Substitutions in a minibinder against a Sphingobacteriaceae four-helix bundle

The starting design was a 76-residue minibinder that laid two helices against a four-helix bundle protein from Sphingobacteriaceae. The target sequence may be a single domain of that protein.

Target: MHNFRNLEIWKGAMDLAQILLETTRLFPVDEKFGLTSQLRRCAVSVPSNIAEGSSRSSNKEFAHFLKISLGSCFEIETQLVLAERFEYIPSDHNVKIIEQVVTLQKRITTFLKTIEAKQ

Starting design: SSSDDDDDDDDDADDPGEDVVLSPERLEEVKEYIRVYLRFNRRQGADRLTSSELRRTAKRFGISKSQARRIAREVR

Folding the sequences together gives this model.
Amino acid sequence: MHNFRNLEIWKGAMDLAQILLETTRLFPVDEKFGLTSQLRRCAVSVPSNIAEGSSRSSNKEFAHFLKISLGSCFEIETQLVLAERFEYIPSDHNVKIIEQVVTLQKRITTFLKTIEAKQ
Amino acid sequence: SSSDDDDDDDDDADDPGEDVVLSPERLEEVKEYIRVYLRFNRRQGADRLTSSELRRTAKRFGISKSQARRIAREVR
């Protein structure tokens, strides 16, 4: 039985999700059902899929959900680049948030490799 | 402790007596927008909005930078 709350990647994903949910409040109302909704969904998906994968009995299944989480991180990065291009968020804020996203991408990738090696 | 880092844009002078009248709902929207910046800045060790953040707030809500700054002081 995995205790996903002790996973550093889950803790980092939760921290990032909180920042992203708050950052999307800066987006214009016109994006409520567009970019705001998409970014919030992806932000929650990262820690949710880490947790779900950790509940599975096989490392193959865990790796599958870690790949879904990693995919959501790349979607988040793309959406943040779009948000900056539309000037929804300041560039200096965006740089700091993207640094956290990229750090989390790297941590999930490293963890995924350890899980795949156990298969 | 630093006295002047929240406002250097005197060239953005507003018309006297021309603050935009905001409904309670609109004022709360402005405050929530400001709170997002403030929470982000506090994670970075700051306790106020930058001049750029005040300009963005002003532009977003159609108010002056001075009015945005006064509302930001109320939120702090």

On the binder's first helix, Y33, V36 and Y37 gathered around target L26, R39 paired with target E22, and F40 and Q44 reached the target helix carrying H93 and K96. On the second, E53, R56 and R60 hydrogen-bonded to target H93 and nearby loop backbone. All structures and outcomes here came from computation, not from experiment. Each mutant was made from the running best and compared with it, and substitutions always refer to binder residues.

1. The first mutant was V36->L, at a valine resting against target R25 and L26. Predicted binding was far weaker, and the mutant had no reliable placement on the target. Leucine is longer and branches farther from the backbone, so it may have overfilled a snug space.

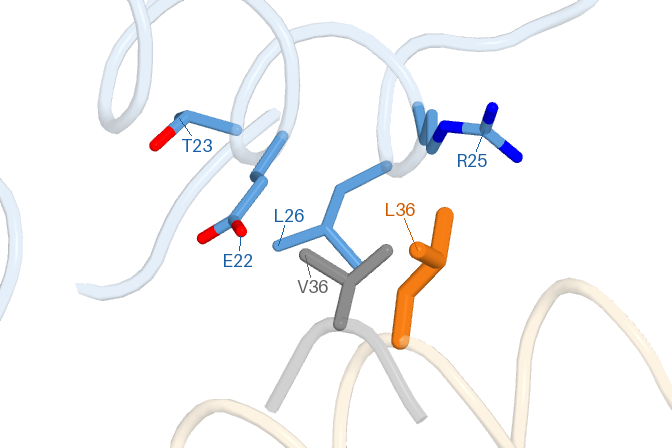
V36->L near target E22, T23, R25 and L26, with the old side chain gray, the new one orange and target residues blue. Here and below, any dashes link polar atoms that lie close in one sampled model; the text follows the consensus of the predictions, so the two can differ.

2. Y33->A removed an aromatic ring that lay on target L26. Predicted binding became much stronger, and this mutant became the running best. Alanine only grazed L26, and binder Q44 eased off target K96, but binder F40 reached target I19, while binder R43 and T50 hydrogen-bonded to target Q18 and D92, respectively. The gain may have come from the binder settling differently as a whole.

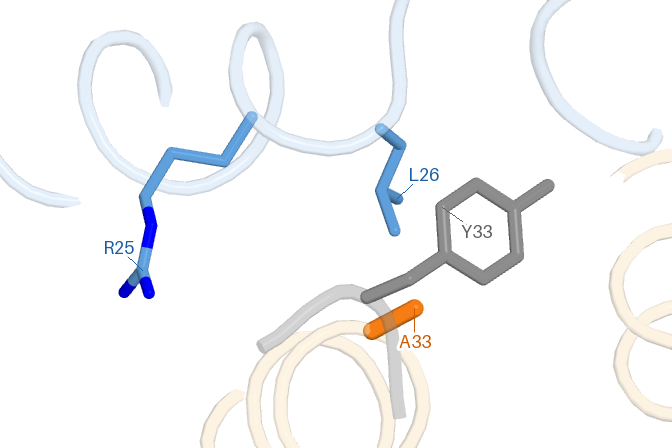
Y33->A beside target R25 and L26.

3. F40->N put a small amide in place of the ring lying among target I19, H93, K96 and I97. This was expected to hurt badly, and no dependable complex emerged. With its neighbors unchanged, asparagine probably could not replace the ring's nonpolar coverage.

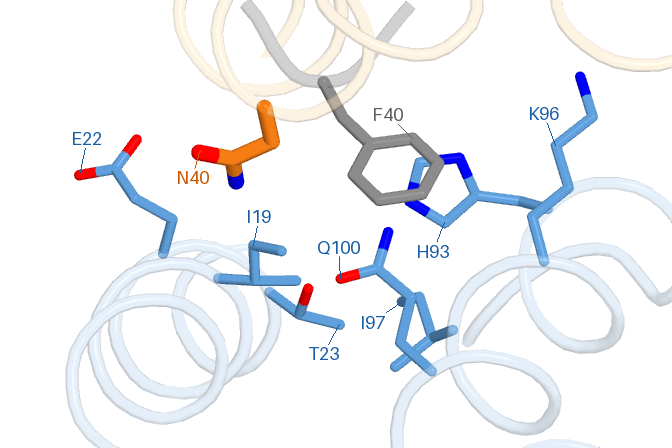
F40->N, overlaid on the earlier design's pose, among target I19, E22, T23, H93, K96, I97 and Q100.

4. Binder R43 hydrogen-bonded to target Q18 and leaned on I19. With R43->Y, predicted binding was much weaker and the docking uncertain. A rigid ring may have been hard to accommodate among the side chains then surrounding it.

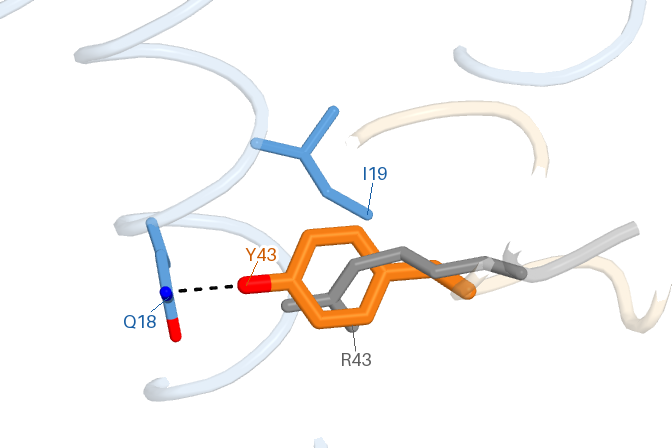
R43->Y beside target Q18 and I19.

5. Y37->A cut back the tyrosine spanning target L26, P90 and H93. The predicted result was far weaker binding, without a trustworthy pose. A methyl group cannot span that distance, so the substitution likely left a gap in the middle of the interface.

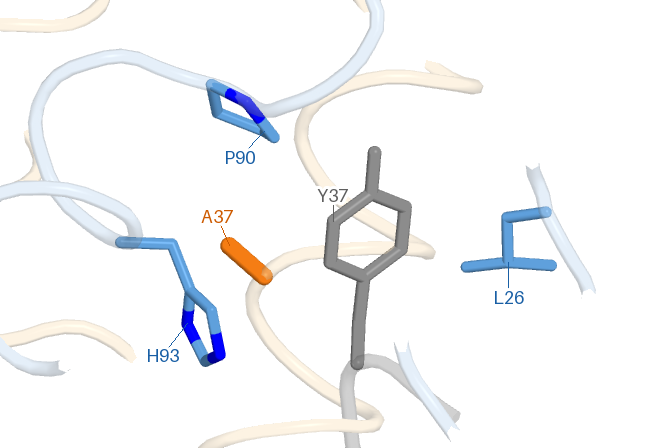
Y37->A with target L26, P90 and H93.

6. Next came Q44->Y, where glutamine only brushed target K96 and Q100. Predicted binding was essentially unchanged, and the substitution was not kept. Tyrosine lay against K96 and hydrogen-bonded to Q100, but binder R43 lost its bond to target Q18, perhaps offsetting the gain.

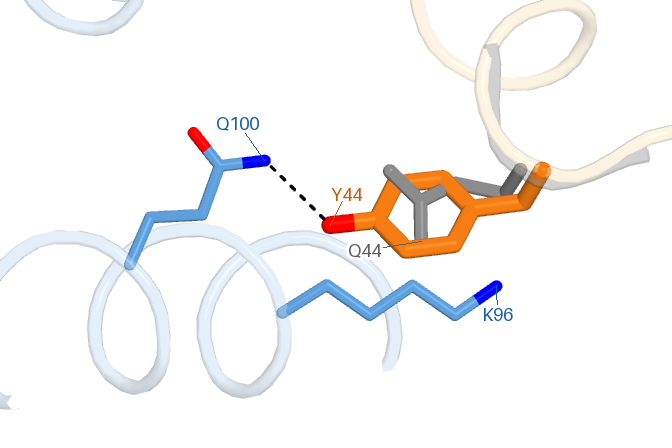
Q44->Y beside target K96 and Q100.

7. This mutant combined E32->Q, Y37->K, S52->R and E53->L. Binder E32 had formed a salt bridge with target R25, Y37 had covered target L26, P90 and H93, and S52 and E53 had both touched P90, with E53 also hydrogen-bonding to H93. The set was expected to hurt greatly and yielded no credible pose. Losing the Y37 ring was a plausible cause, given mutant 5, but the effects could not be separated.

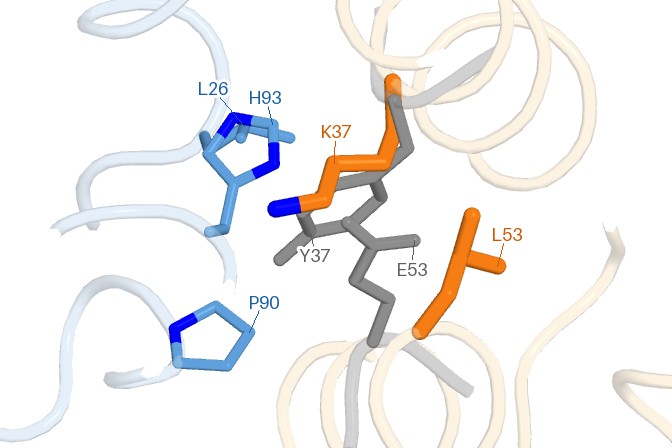
Y37->K and E53->L, overlaid on the earlier design's pose, with target L26, P90 and H93.

8. A33->L enlarged the alanine that just reached target L26. Predicted binding came out far weaker, with no settled arrangement. Although two leucines might seem natural partners, the branched side chain may have had the wrong shape here; the contacts offered no firm explanation.

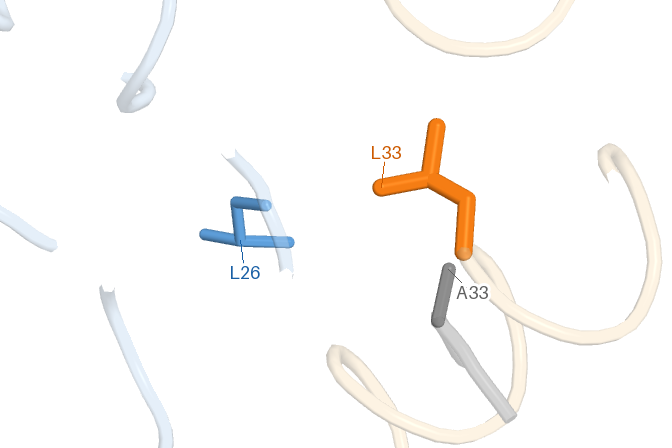
A33->L beside target L26.

9. A33->F, V36->L, S52->G and E53->K were made together. The old A33 and V36 bordered target L26, with V36 also touching E22 and R25, while S52 and E53 sat on target P90. Much weaker binding was predicted, and the binder could not be placed with confidence. V36->L had already been costly alone in the starting design, so little could be concluded about the others.

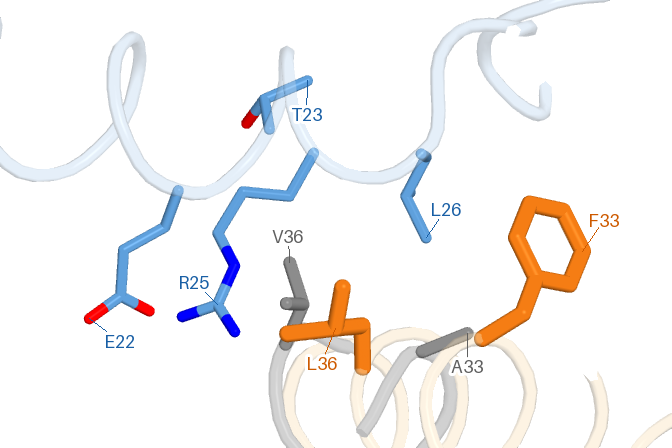
V36->L and A33->F near target E22, T23, R25 and L26.

10. E32->T, A33->E, Y37->H and E53->L altered the salt bridge to target R25, two residues facing target L26, and a hydrogen bond to target H93. Together they were expected to hurt severely, and the modelled complex was unreliable. A charge beside nonpolar L26 and a smaller, more polar ring at 37 were both possible reasons.

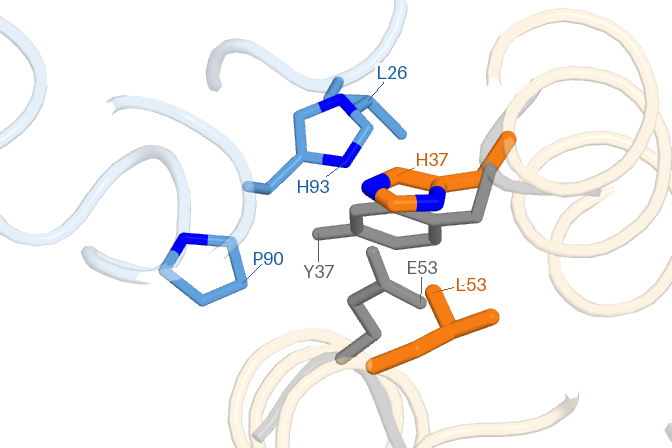
Y37->H and E53->L, overlaid on the earlier design's pose, with target L26, P90 and H93.

11. R60->H shortened an arginine that touched target L26 and hydrogen-bonded to the backbone of R25 and L26. Predicted binding was weaker. Histidine made no lasting contact with the target, probably lacking the reach to replace interactions that mattered in this design.

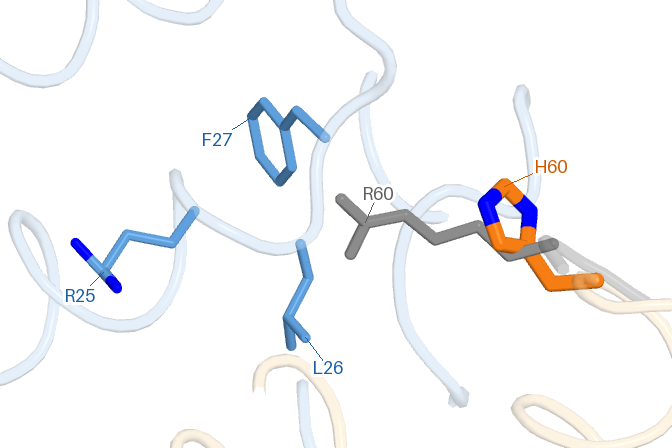
R60->H near target R25, L26 and F27.

12. The substitutions were E32->V, R39->K, E53->D and R56->Y. Binder E32, R39 and R56 had formed salt bridges with target R25, E22 and E87, respectively, and E53 had bonded to target H93. Predicted binding was far weaker, and no convincing pose remained. Disturbing so many polar contacts at once may have been responsible, though no single substitution could be blamed.

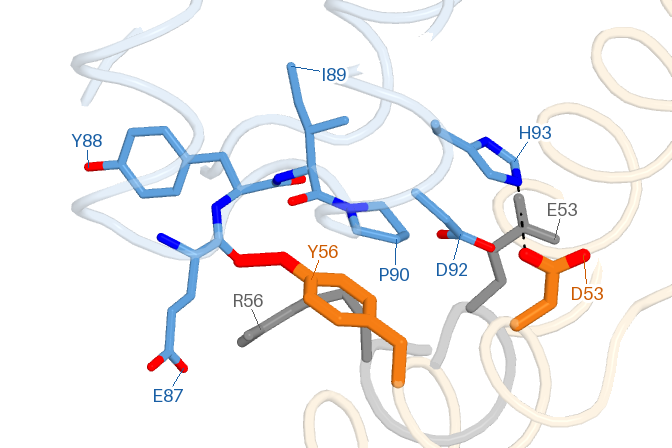
R56->Y and E53->D with target E87, Y88, I89, P90, D92 and H93.

13. R43->K kept the positive charge of the residue contacting target Q18 and I19. This was expected to make little difference, and arginine stayed. Lysine scarcely met either residue, suggesting that the hydrogen bond to Q18 contributed little.

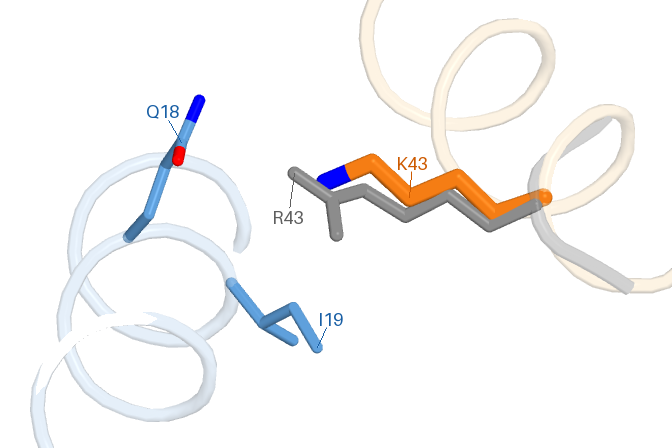
R43->K beside target Q18 and I19.

14. R56->F replaced an arginine that touched target P90 and held E87 through a salt bridge and a backbone hydrogen bond. The substitution was expected to help, and it joined A33 in the running best. Phenylalanine lay along target E87, Y88, I89 and P90, while binder S52 left P90. Aromatic rings pack well against proline and backbone, and this broader contact probably outweighed an exposed salt bridge.

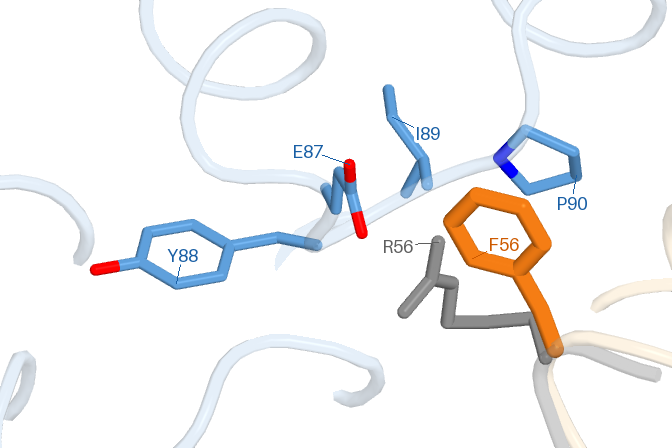
R56->F with target E87, Y88, I89 and P90.

15. A33->Y, F40->N, R43->Y and Q44->Y were applied together along the first helix. A33 had grazed target L26, F40 had covered target I19, H93, K96 and I97, R43 had met target Q18 and I19, and Q44 had skimmed target K96 and Q100. Predicted binding was stronger, making this the running best.

The restored Y33 lay on target L26, and N40 touched target I19 and hydrogen-bonded to T23 and H93. Y43 rested on target D15 and I19, Y44 covered target K96, I97 and Q100, and both bonded to Q100. Binder N41 gained a bond to target H93, while R60 stopped packing against L26. The smaller N40 may have made room for Y43 and Y44, which in turn supplied the lost aromatic surface. That would explain why none had helped alone, but no mutant isolated their shares, and F56 was also new since those tests.

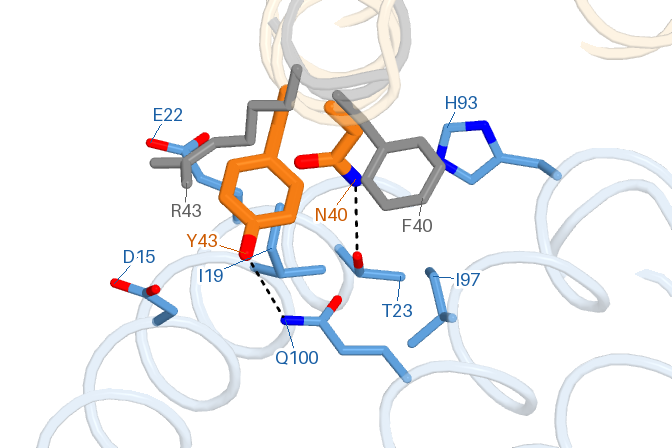
F40->N and R43->Y among target D15, I19, E22, T23, H93, I97 and Q100.

16. E32->Q neutralized the glutamate paired with target R25. Predicted binding stayed about the same, so E32 was retained. Glutamine hydrogen-bonded to R25, and binder R39 and E53 packed against target E22 and H93, respectively. A neutral polar partner apparently sufficed.

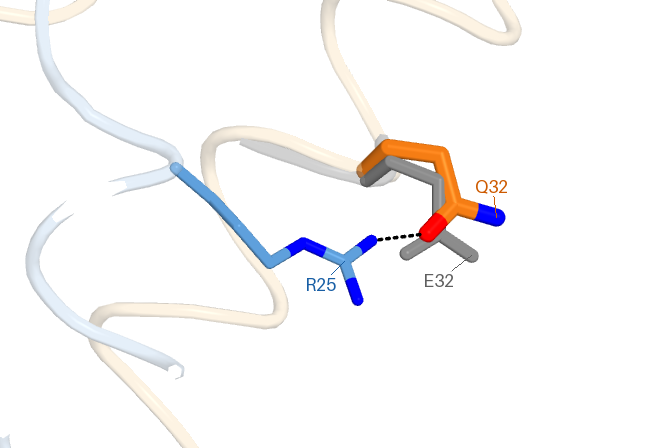
E32->Q beside target R25.

17. R60->H was tried again, with the arginine now only hydrogen-bonded to the backbone of target L26. It was expected neither to help nor to hurt appreciably, and was not adopted. Histidine lightly touched target L26, F27 and P28, and binder E53 packed against target H93. Arginine probably had less to lose here than in mutant 11.

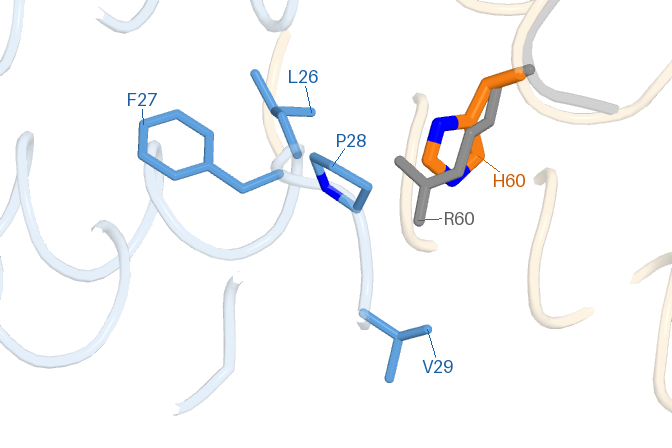
R60->H near target L26, F27, P28 and V29.

Mutant 15 was the best design overall, with a confidently modelled interface and far stronger predicted binding than the start. Position 33 had returned to tyrosine, leaving F40->N, R43->Y, Q44->Y and R56->F as the net substitutions.

Final design: SSSDDDDDDDDDADDPGEDVVLSPERLEEVKEYIRVYLRNNRYYGADRLTSSELRFTAKRFGISKSQARRIAREVR

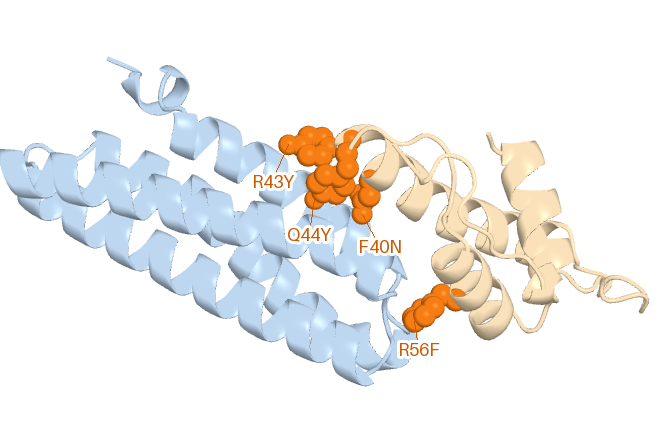
The whole final complex, with the target pale blue, the binder pale orange and side chains that differ from the start as orange spheres.

For this target, the predictions favored a compact valine at binder position 36 against target L26, a tyrosine at 37 spanning target L26, P90 and H93, and a phenylalanine at 56 along the target's E87 to P90 stretch. Around target I19, H93, K96 and I97, they favored aromatic coverage, either from F40 or, in the best design, from Y43 and Y44 beside a small, hydrogen-bonding N40. Position 33 accepted alanine or tyrosine, depending on the surrounding design.

At the polar edges, the best design paired binder R39 with target E22, K59 with E87, and E53 with H93, though none of these was tested alone. Glutamate and glutamine served about equally at 32, and the value of arginine at 60 depended on context. The predictions argued against leucine at 33 or 36, against removing the ring at 37, and against introducing N40 or Y43 without the accompanying substitutions.